User: This site mixes acidic, basic and oily side chains, so a binder has to cover nonpolar surface without stranding charged groups away from water. It belongs to an HD domain-containing protein from Mycenaceae, and the binder is a 94-residue minibinder.

Target sequence: MSLATESHFLATIRTIDPHIDNSVVENMAANLQTRYSEPQRAYHTIEHVSFMLSALKTESTPPRGIIELAIWFHDCVYSPIKGSPWNEHESIHVWEEFVAETKSDEMIKLRAAVTSLIEATIDHAIPSSLPSPLETADVALLLDLDMSILGQPPSDYDRYAQGVRTEYAHYPDEEYRVGRTKVLQTFLARGKIFIGDGKEELETRARMNIQSEINRLKV

Starting binder: SSEAKKLIERLIALLKEKYGNSSLYSLLIKSRNNIETADDHDRVKFRKRFKFKKRQVKKDDPEFPKEGLRLLKQIIDSPYFKNAKHVPEIDKPN

Backbone model:
């Protein structure tokens, strides 16, 4: 059962402030569904949001609202042509405009924390300072959830990798192979791909999957 | 890179007491720490992030120091950042 539903988004918002105008929240919920159904998306779809929400529920009970919101908004604008950091900055704009539309003091208190979470997905690194109520563990969890696809079984990884190839269809094969290999090698060069504790098995599988893709790209 | 690093250090020093918890401060620290190893791709990304932060600060914080905005503009316009050539990017592994 997918957690990436309008009703789940509404429940997250109502837990934060039950007094927000229903039409404001319902309009954003519908807008997010439309955005995540855009035709250029192959991996960065509603399924990506659903995967992260499901994994969050396994990692944290109850999940923190700021992390759920960051999951919903962090890829809500996605153009492979424009790339990073344009995608993340525009996603932050959508989030911050929504906060303004709610006219909610409770949402305003969380605005900077969710903005920081989205911004951290630009380079998958924890910033040196974090606005209240954001904690280091929150950022680590979001970043690990966003990268957890890398450590999934090979068939799931291959589907994800094909999704990325589809999204970047504007690159000829040789340019894609070169650019994709460079990004994957950058992640292999990190001491750790996953930040949180107890991620050793996920780390090992992710490194194997990444190396396997790099090997296939050489052909 | 020596001149961009000096500007970044001056802005870090200016912001440390009142803005040490800000996302701009964190970005400045990261940029300084990577200044010797950043390639053109990294420099283009940092420049775009500094532009975004400048716009957000101007919108959201009327008390942000004028000298801070001046230094941030100088960083954005420094040859180290301005002359970096955009390269094709396959964003992130995700």

Advisor: Every structure and outcome here is a model's prediction of the interface, and none is a laboratory measurement. Each design is made from the current lead and compared with it.

User: What does Glu89→Arg do? This binder loop residue hydrogen-bonds through its backbone to the target's Tyr171.

Advisor: Predicted affinity increases, and this design becomes the current lead. Arg89 keeps the backbone bond, and the binder's Ile90 gains contact with the target's Val183. The arginine also sits near a like charge, the target's Lys182, so its own contacts don't explain the gain.

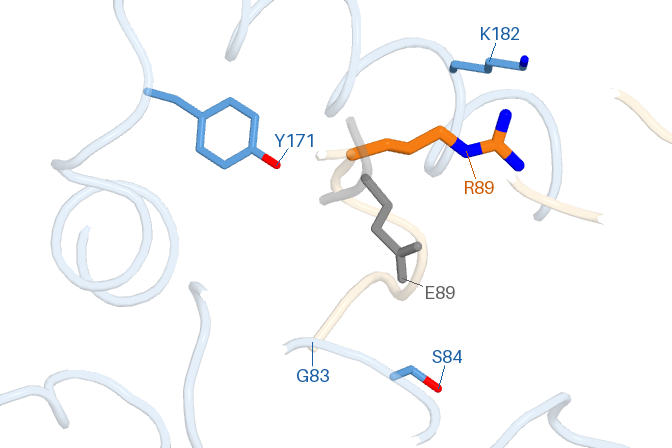
Glu89→Arg near the target's Tyr171 and Lys182, with the old side chain gray, the new one orange and target residues blue. Here and below, any dashes link polar atoms that lie close in one sampled model; the text goes by what most predictions agree on, which may be fewer bonds.

User: What about Lys92→Met with Asn94→Phe? In that loop, Lys92 pairs with the target's Glu88 and bonds to its Thr121 backbone, while Asn94 touches Tyr43 and bonds to the Asp146 backbone.

Advisor: Predicted binding is about the same, so neither is kept. Met92 only grazes the target, while Phe94 lies against its His124, Met147, Leu150 and Phe187. New nonpolar contact may offset the lost polar bonds.

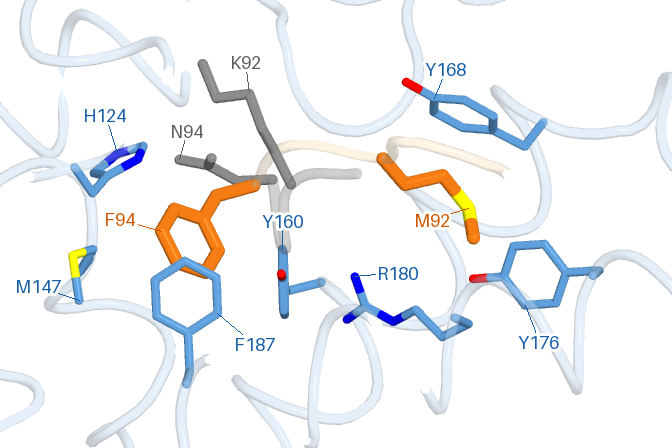
Lys92→Met and Asn94→Phe with the target's His124, Met147, Arg180 and Phe187.

User: And Arg49→Lys, in the binder's third helix? The arginine rests on the target's Pro85 and Ile122 and forms a salt bridge with Asp123.

Advisor: Computed binding hardly moves, and Arg49 stays. Lysine gives up the packing but keeps the salt bridge, which suggests that the charge matters more.

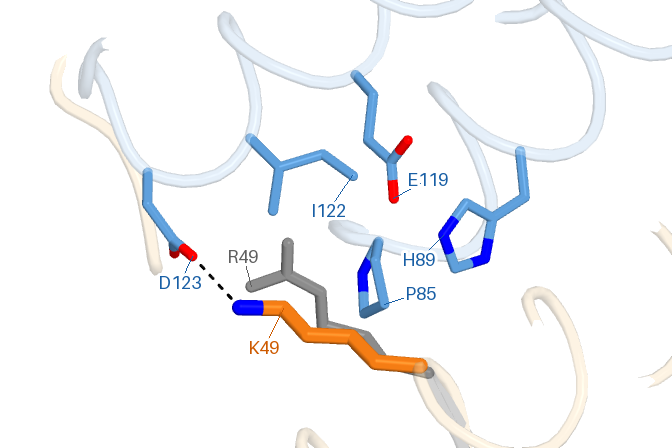
Arg49→Lys beside the target's Pro85, Ile122 and Asp123.

User: How does Pro93→Tyr fare? The proline nestles against the target's Met147, Val183 and Phe187, and its backbone bonds to Tyr160 and Arg180.

Advisor: The two are level by the score, so proline remains. Tyr93 loses those bonds and leans on the target's Asp123, His124 and Phe187, apparently trading one fit for a comparable one.

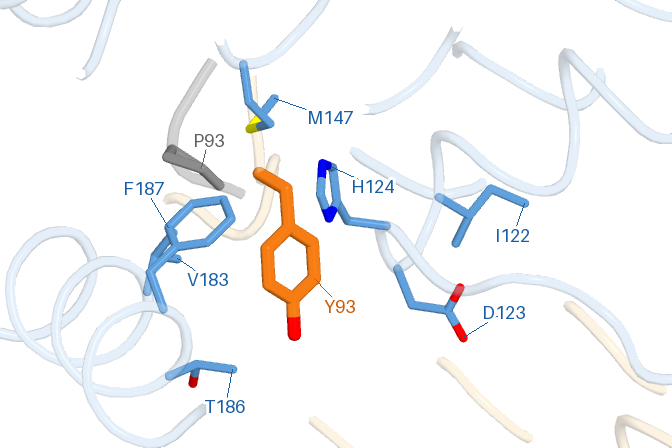
Pro93→Tyr among the target's Asp123, His124, Met147 and Phe187.

User: What happens with Asn21→Leu, in a binder loop whose backbone bonds to the target's Ser129?

Advisor: Predicted affinity is essentially unchanged, and the change is dropped. Leucine makes the same bond, which probably depends little on the side chain.

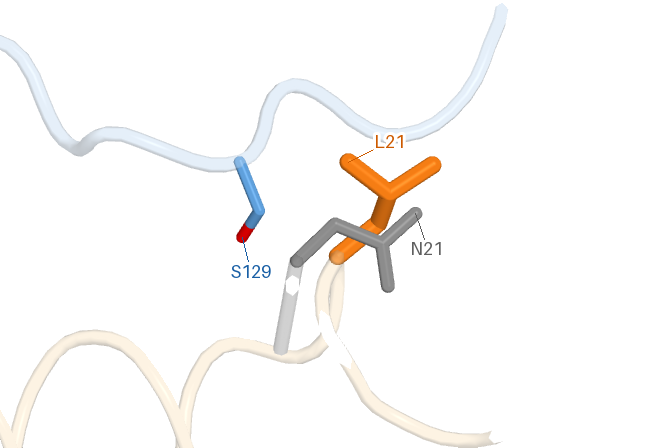
Asn21→Leu next to the target's Ser129.

User: And Lys59→Gln? This lysine in the third helix just brushes the target's Glu96.

Advisor: Predicted binding is stronger, making this the current lead. Gln59 only skims the target's Glu96 and Arg111, but the binder's Arg55 gains a hydrogen bond to His93, and the backbones of its Asn21 and Ser22 bond to Ser128. Removing a positive charge near Arg111 may help, though the direct contacts are too faint to establish that.

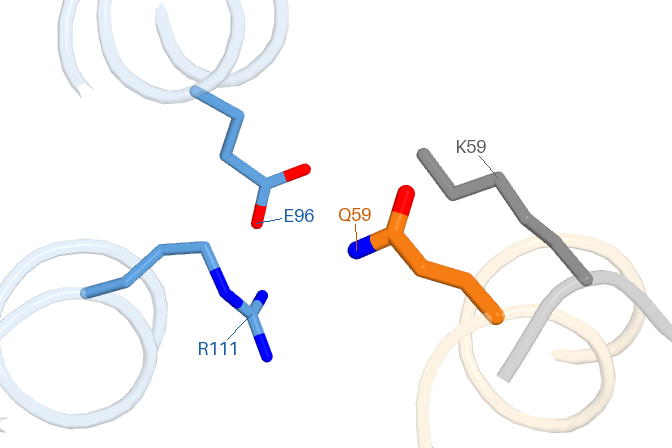
Lys59→Gln near the target's Glu96 and Arg111.

User: What of Arg49→His? In the current lead, the arginine touches the target's Pro85 and pairs with Asp123.

Advisor: Computed binding goes down, so Arg49 stays. His49 contacts the target's Pro85, His89 and Ile122, but the salt bridge disappears, as do the binder's bonds to Ser128. Histidine is shorter and mostly neutral, so it probably cannot serve Asp123 as arginine and lysine do.

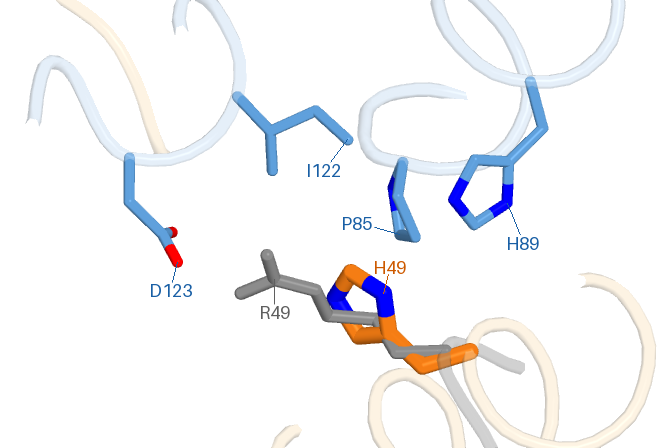
Arg49→His with the target's Pro85, His89, Ile122 and Asp123.

User: Suppose Asp60→Glu comes with Arg89→Glu. Asp60, in the third helix, pairs with the target's Arg111, and Arg89 makes the backbone bond to Tyr171.

Advisor: Predicted affinity decreases sharply, and both are discarded. Glu60 still pairs with the target's Arg111 but comes close to the like-charged Glu96, while Glu89 loses the Tyr171 bond. Undoing the earlier gain at position 89 plausibly contributes, and so may the repulsion.

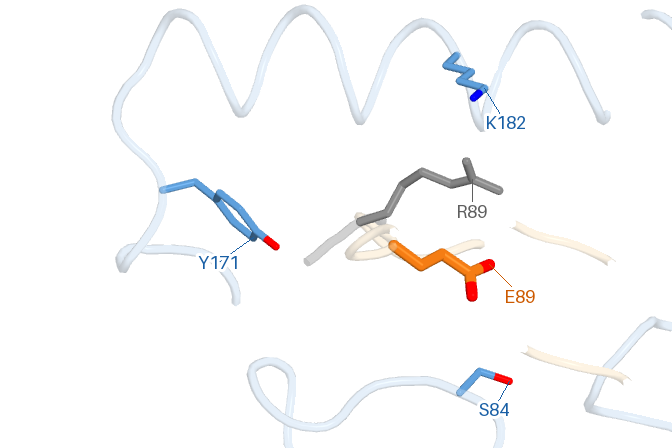
Arg89→Glu near the target's Ser84, Tyr171 and Lys182.

User: How about Arg49→His with Asn94→Tyr? Arg49 has its Pro85 and Asp123 contacts on the target, and Asn94 bonds to the Asp146 backbone and touches Met147.

Advisor: This design is far inferior by the score, and the current lead stands. His49 again lacks the salt bridge, while Tyr94 shifts to the target's His44 and makes a backbone bond to Tyr160. The drop exceeds that for histidine alone, so tyrosine probably adds a cost in this setting.

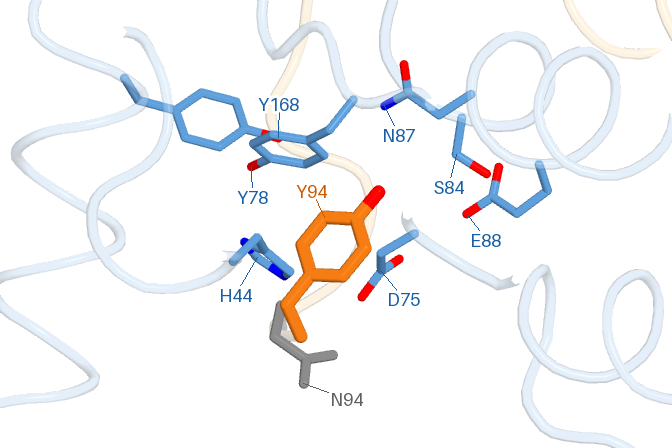
Asn94→Tyr with the target's His44, Tyr78, Glu88 and Tyr168.

User: What does Lys48→Arg do? The lysine, in the third helix, lies against the target's Pro85.

Advisor: It leaves predicted binding much as it was and is not adopted. Arg48 keeps that contact and adds a hydrogen bond to the target's Lys82 backbone, which perhaps only replaces a bond to water.

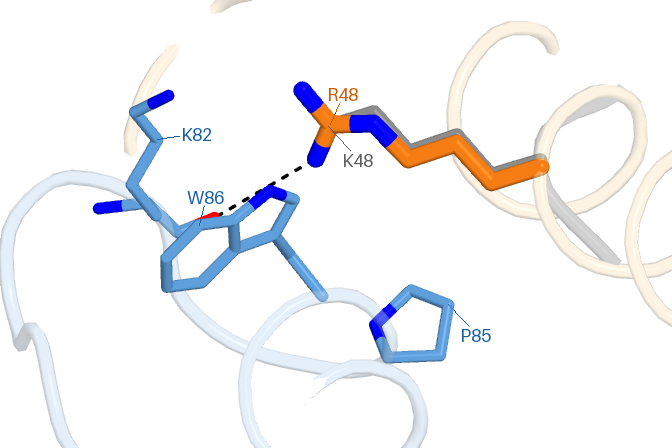
Lys48→Arg beside the target's Lys82, Pro85 and Trp86.

User: And Lys30→Arg with Lys92→Asn? Lys30, in the binder's second helix, pairs with the target's Asp123, and Lys92 engages Ser84, Glu88 and the Thr121 backbone.

Advisor: Together they are predicted to weaken binding, so both lysines stay. Arg30 preserves its salt bridge, but Asn92 loses the lysine's partners, and the binder's Pro93 loses the target's Met147 and Arg180. Asparagine is the likelier cause, though it isn't isolated, and the earlier methionine design lost Glu88 with no net penalty.

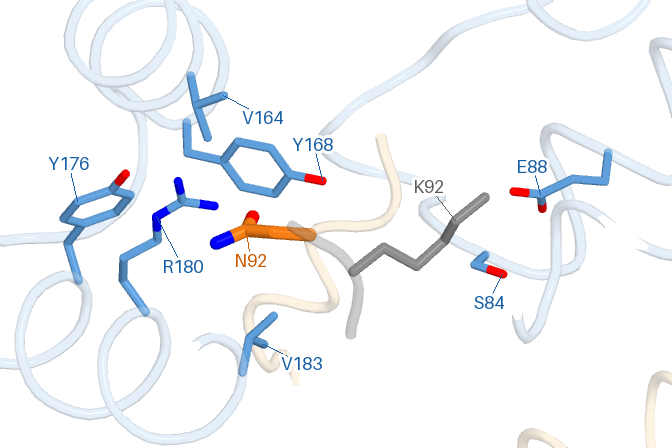
Lys92→Asn among the target's Ser84, Glu88, Tyr168 and Val183.

User: What comes of Ser23→Gln with Gln59→Leu? Ser23, in the second helix, is in faint contact with the target's Ser128 and Ser129, as Gln59 is with Glu96 and Arg111.

Advisor: Computed binding goes up, and the current lead now carries both. Gln23 reaches the target's Pro127 and hydrogen-bonds to Ser116 and the Ser129 backbone. Leu59 remains peripheral, while the binder's Arg55 gains a salt bridge to Glu96. Glutamine's extra reach is a plausible reason, but the credit can't be divided.

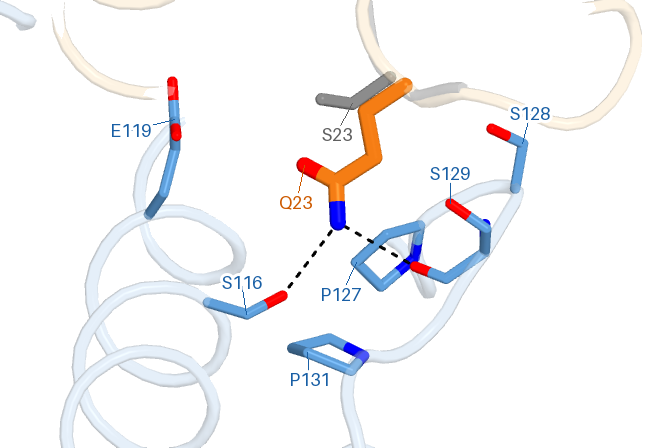
Ser23→Gln with the target's Ser116, Pro127, Ser128 and Ser129.

User: What about Phe52→Tyr? This ring in the third helix sits against the target's His89, Ile92, His93 and Glu119.

Advisor: Predicted binding is much weaker, so Phe52 is retained. Tyr52 loses the target's His93 and gains no hydrogen bond. The added hydroxyl probably crowds a snug site or sheds water without finding a partner.

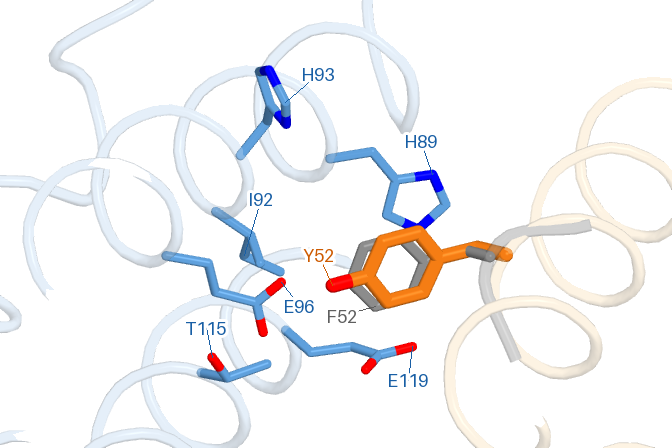
Phe52→Tyr against the target's His89, Ile92, His93 and Glu119.

User: How does Lys48→Arg fare in this lead, where the lysine still touches the target's Pro85?

Advisor: Predicted affinity holds steady, and lysine stays. Arg48 simply rests on the same proline, suggesting that either long side chain can cover it.

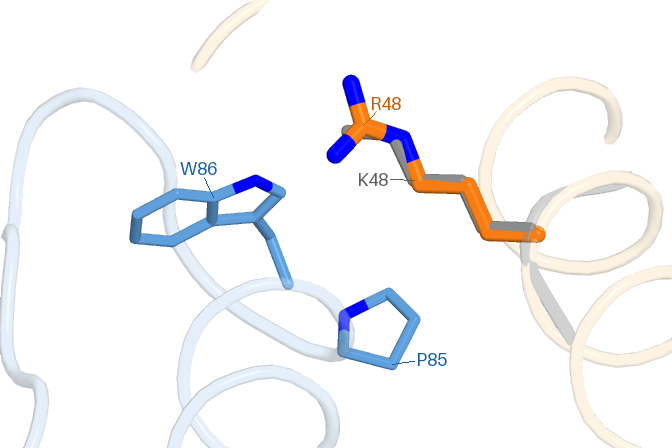
Lys48→Arg near the target's Pro85 and Trp86.

User: And Ser78→Ile with Arg89→Lys? Ser78, in a binder loop, has no lasting target contact, and Arg89 bonds through its backbone to the target's Tyr171.

Advisor: Computed binding goes down steeply, and neither is kept. Ile78 makes no lasting contact either, and Lys89 keeps the backbone bond, so the contacts don't account for the loss. Isoleucine might disturb the loop, or position 89 might need more than a positive charge.

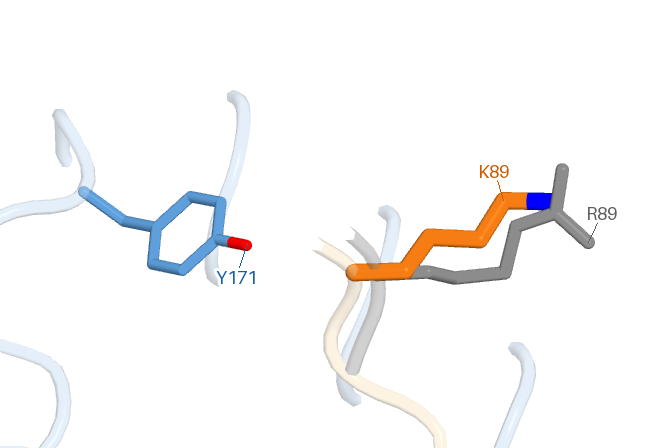
Arg89→Lys beside the target's Tyr171.

User: Which design is best overall?

Advisor: The one that differs from the start by Ser23→Gln, Lys59→Leu and Glu89→Arg. Its predicted binding is far stronger, and its interface is modelled with confidence.

Final binder: SSEAKKLIERLIALLKEKYGNSQLYSLLIKSRNNIETADDHDRVKFRKRFKFKKRQVKLDDPEFPKEGLRLLKQIIDSPYFKNAKHVPRIDKPN

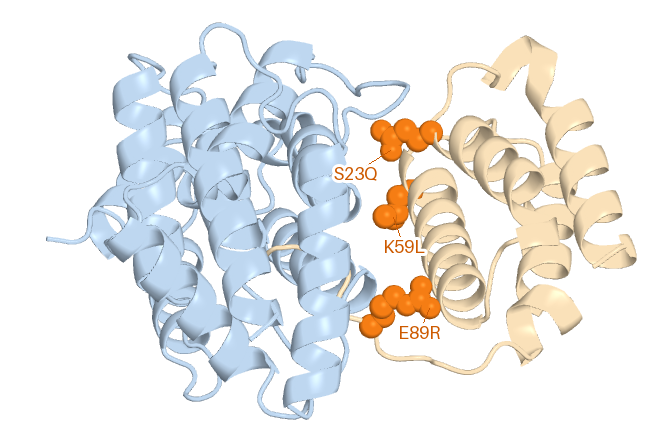
The whole final complex, with the target pale blue, the binder pale orange and side chains that differ from the start as orange spheres.

User: So what does this target want from a binder?

Advisor: The predictions favor a helix with phenylalanine at position 52, against the target's His89, Ile92 and His93, and arginine or lysine at 49 for its Asp123. Around these, the binder's Lys53, Arg55 and Asp60 pair with the target's Glu119, Glu96 and Arg111. Position 48 accepts lysine or arginine, and the favored designs have an uncharged residue at 59, the best also having a long hydrogen-bonding glutamine at 23.

In the binder's terminal loop, the predictions favor arginine at 89. Nonpolar Ile90 covers the target's Tyr168, Tyr171 and Tyr176, Lys92 pairs with its Glu88, and Pro93 fits against Met147, Val183 and Phe187, though tyrosine is tolerated there.

They argue against tyrosine at 52 and histidine at 49. Glutamate at 60, glutamate or lysine at 89, isoleucine at 78, tyrosine at 94, and asparagine at 92 with arginine at 30 also warrant caution, though these fare poorly in pairs that leave the blame uncertain.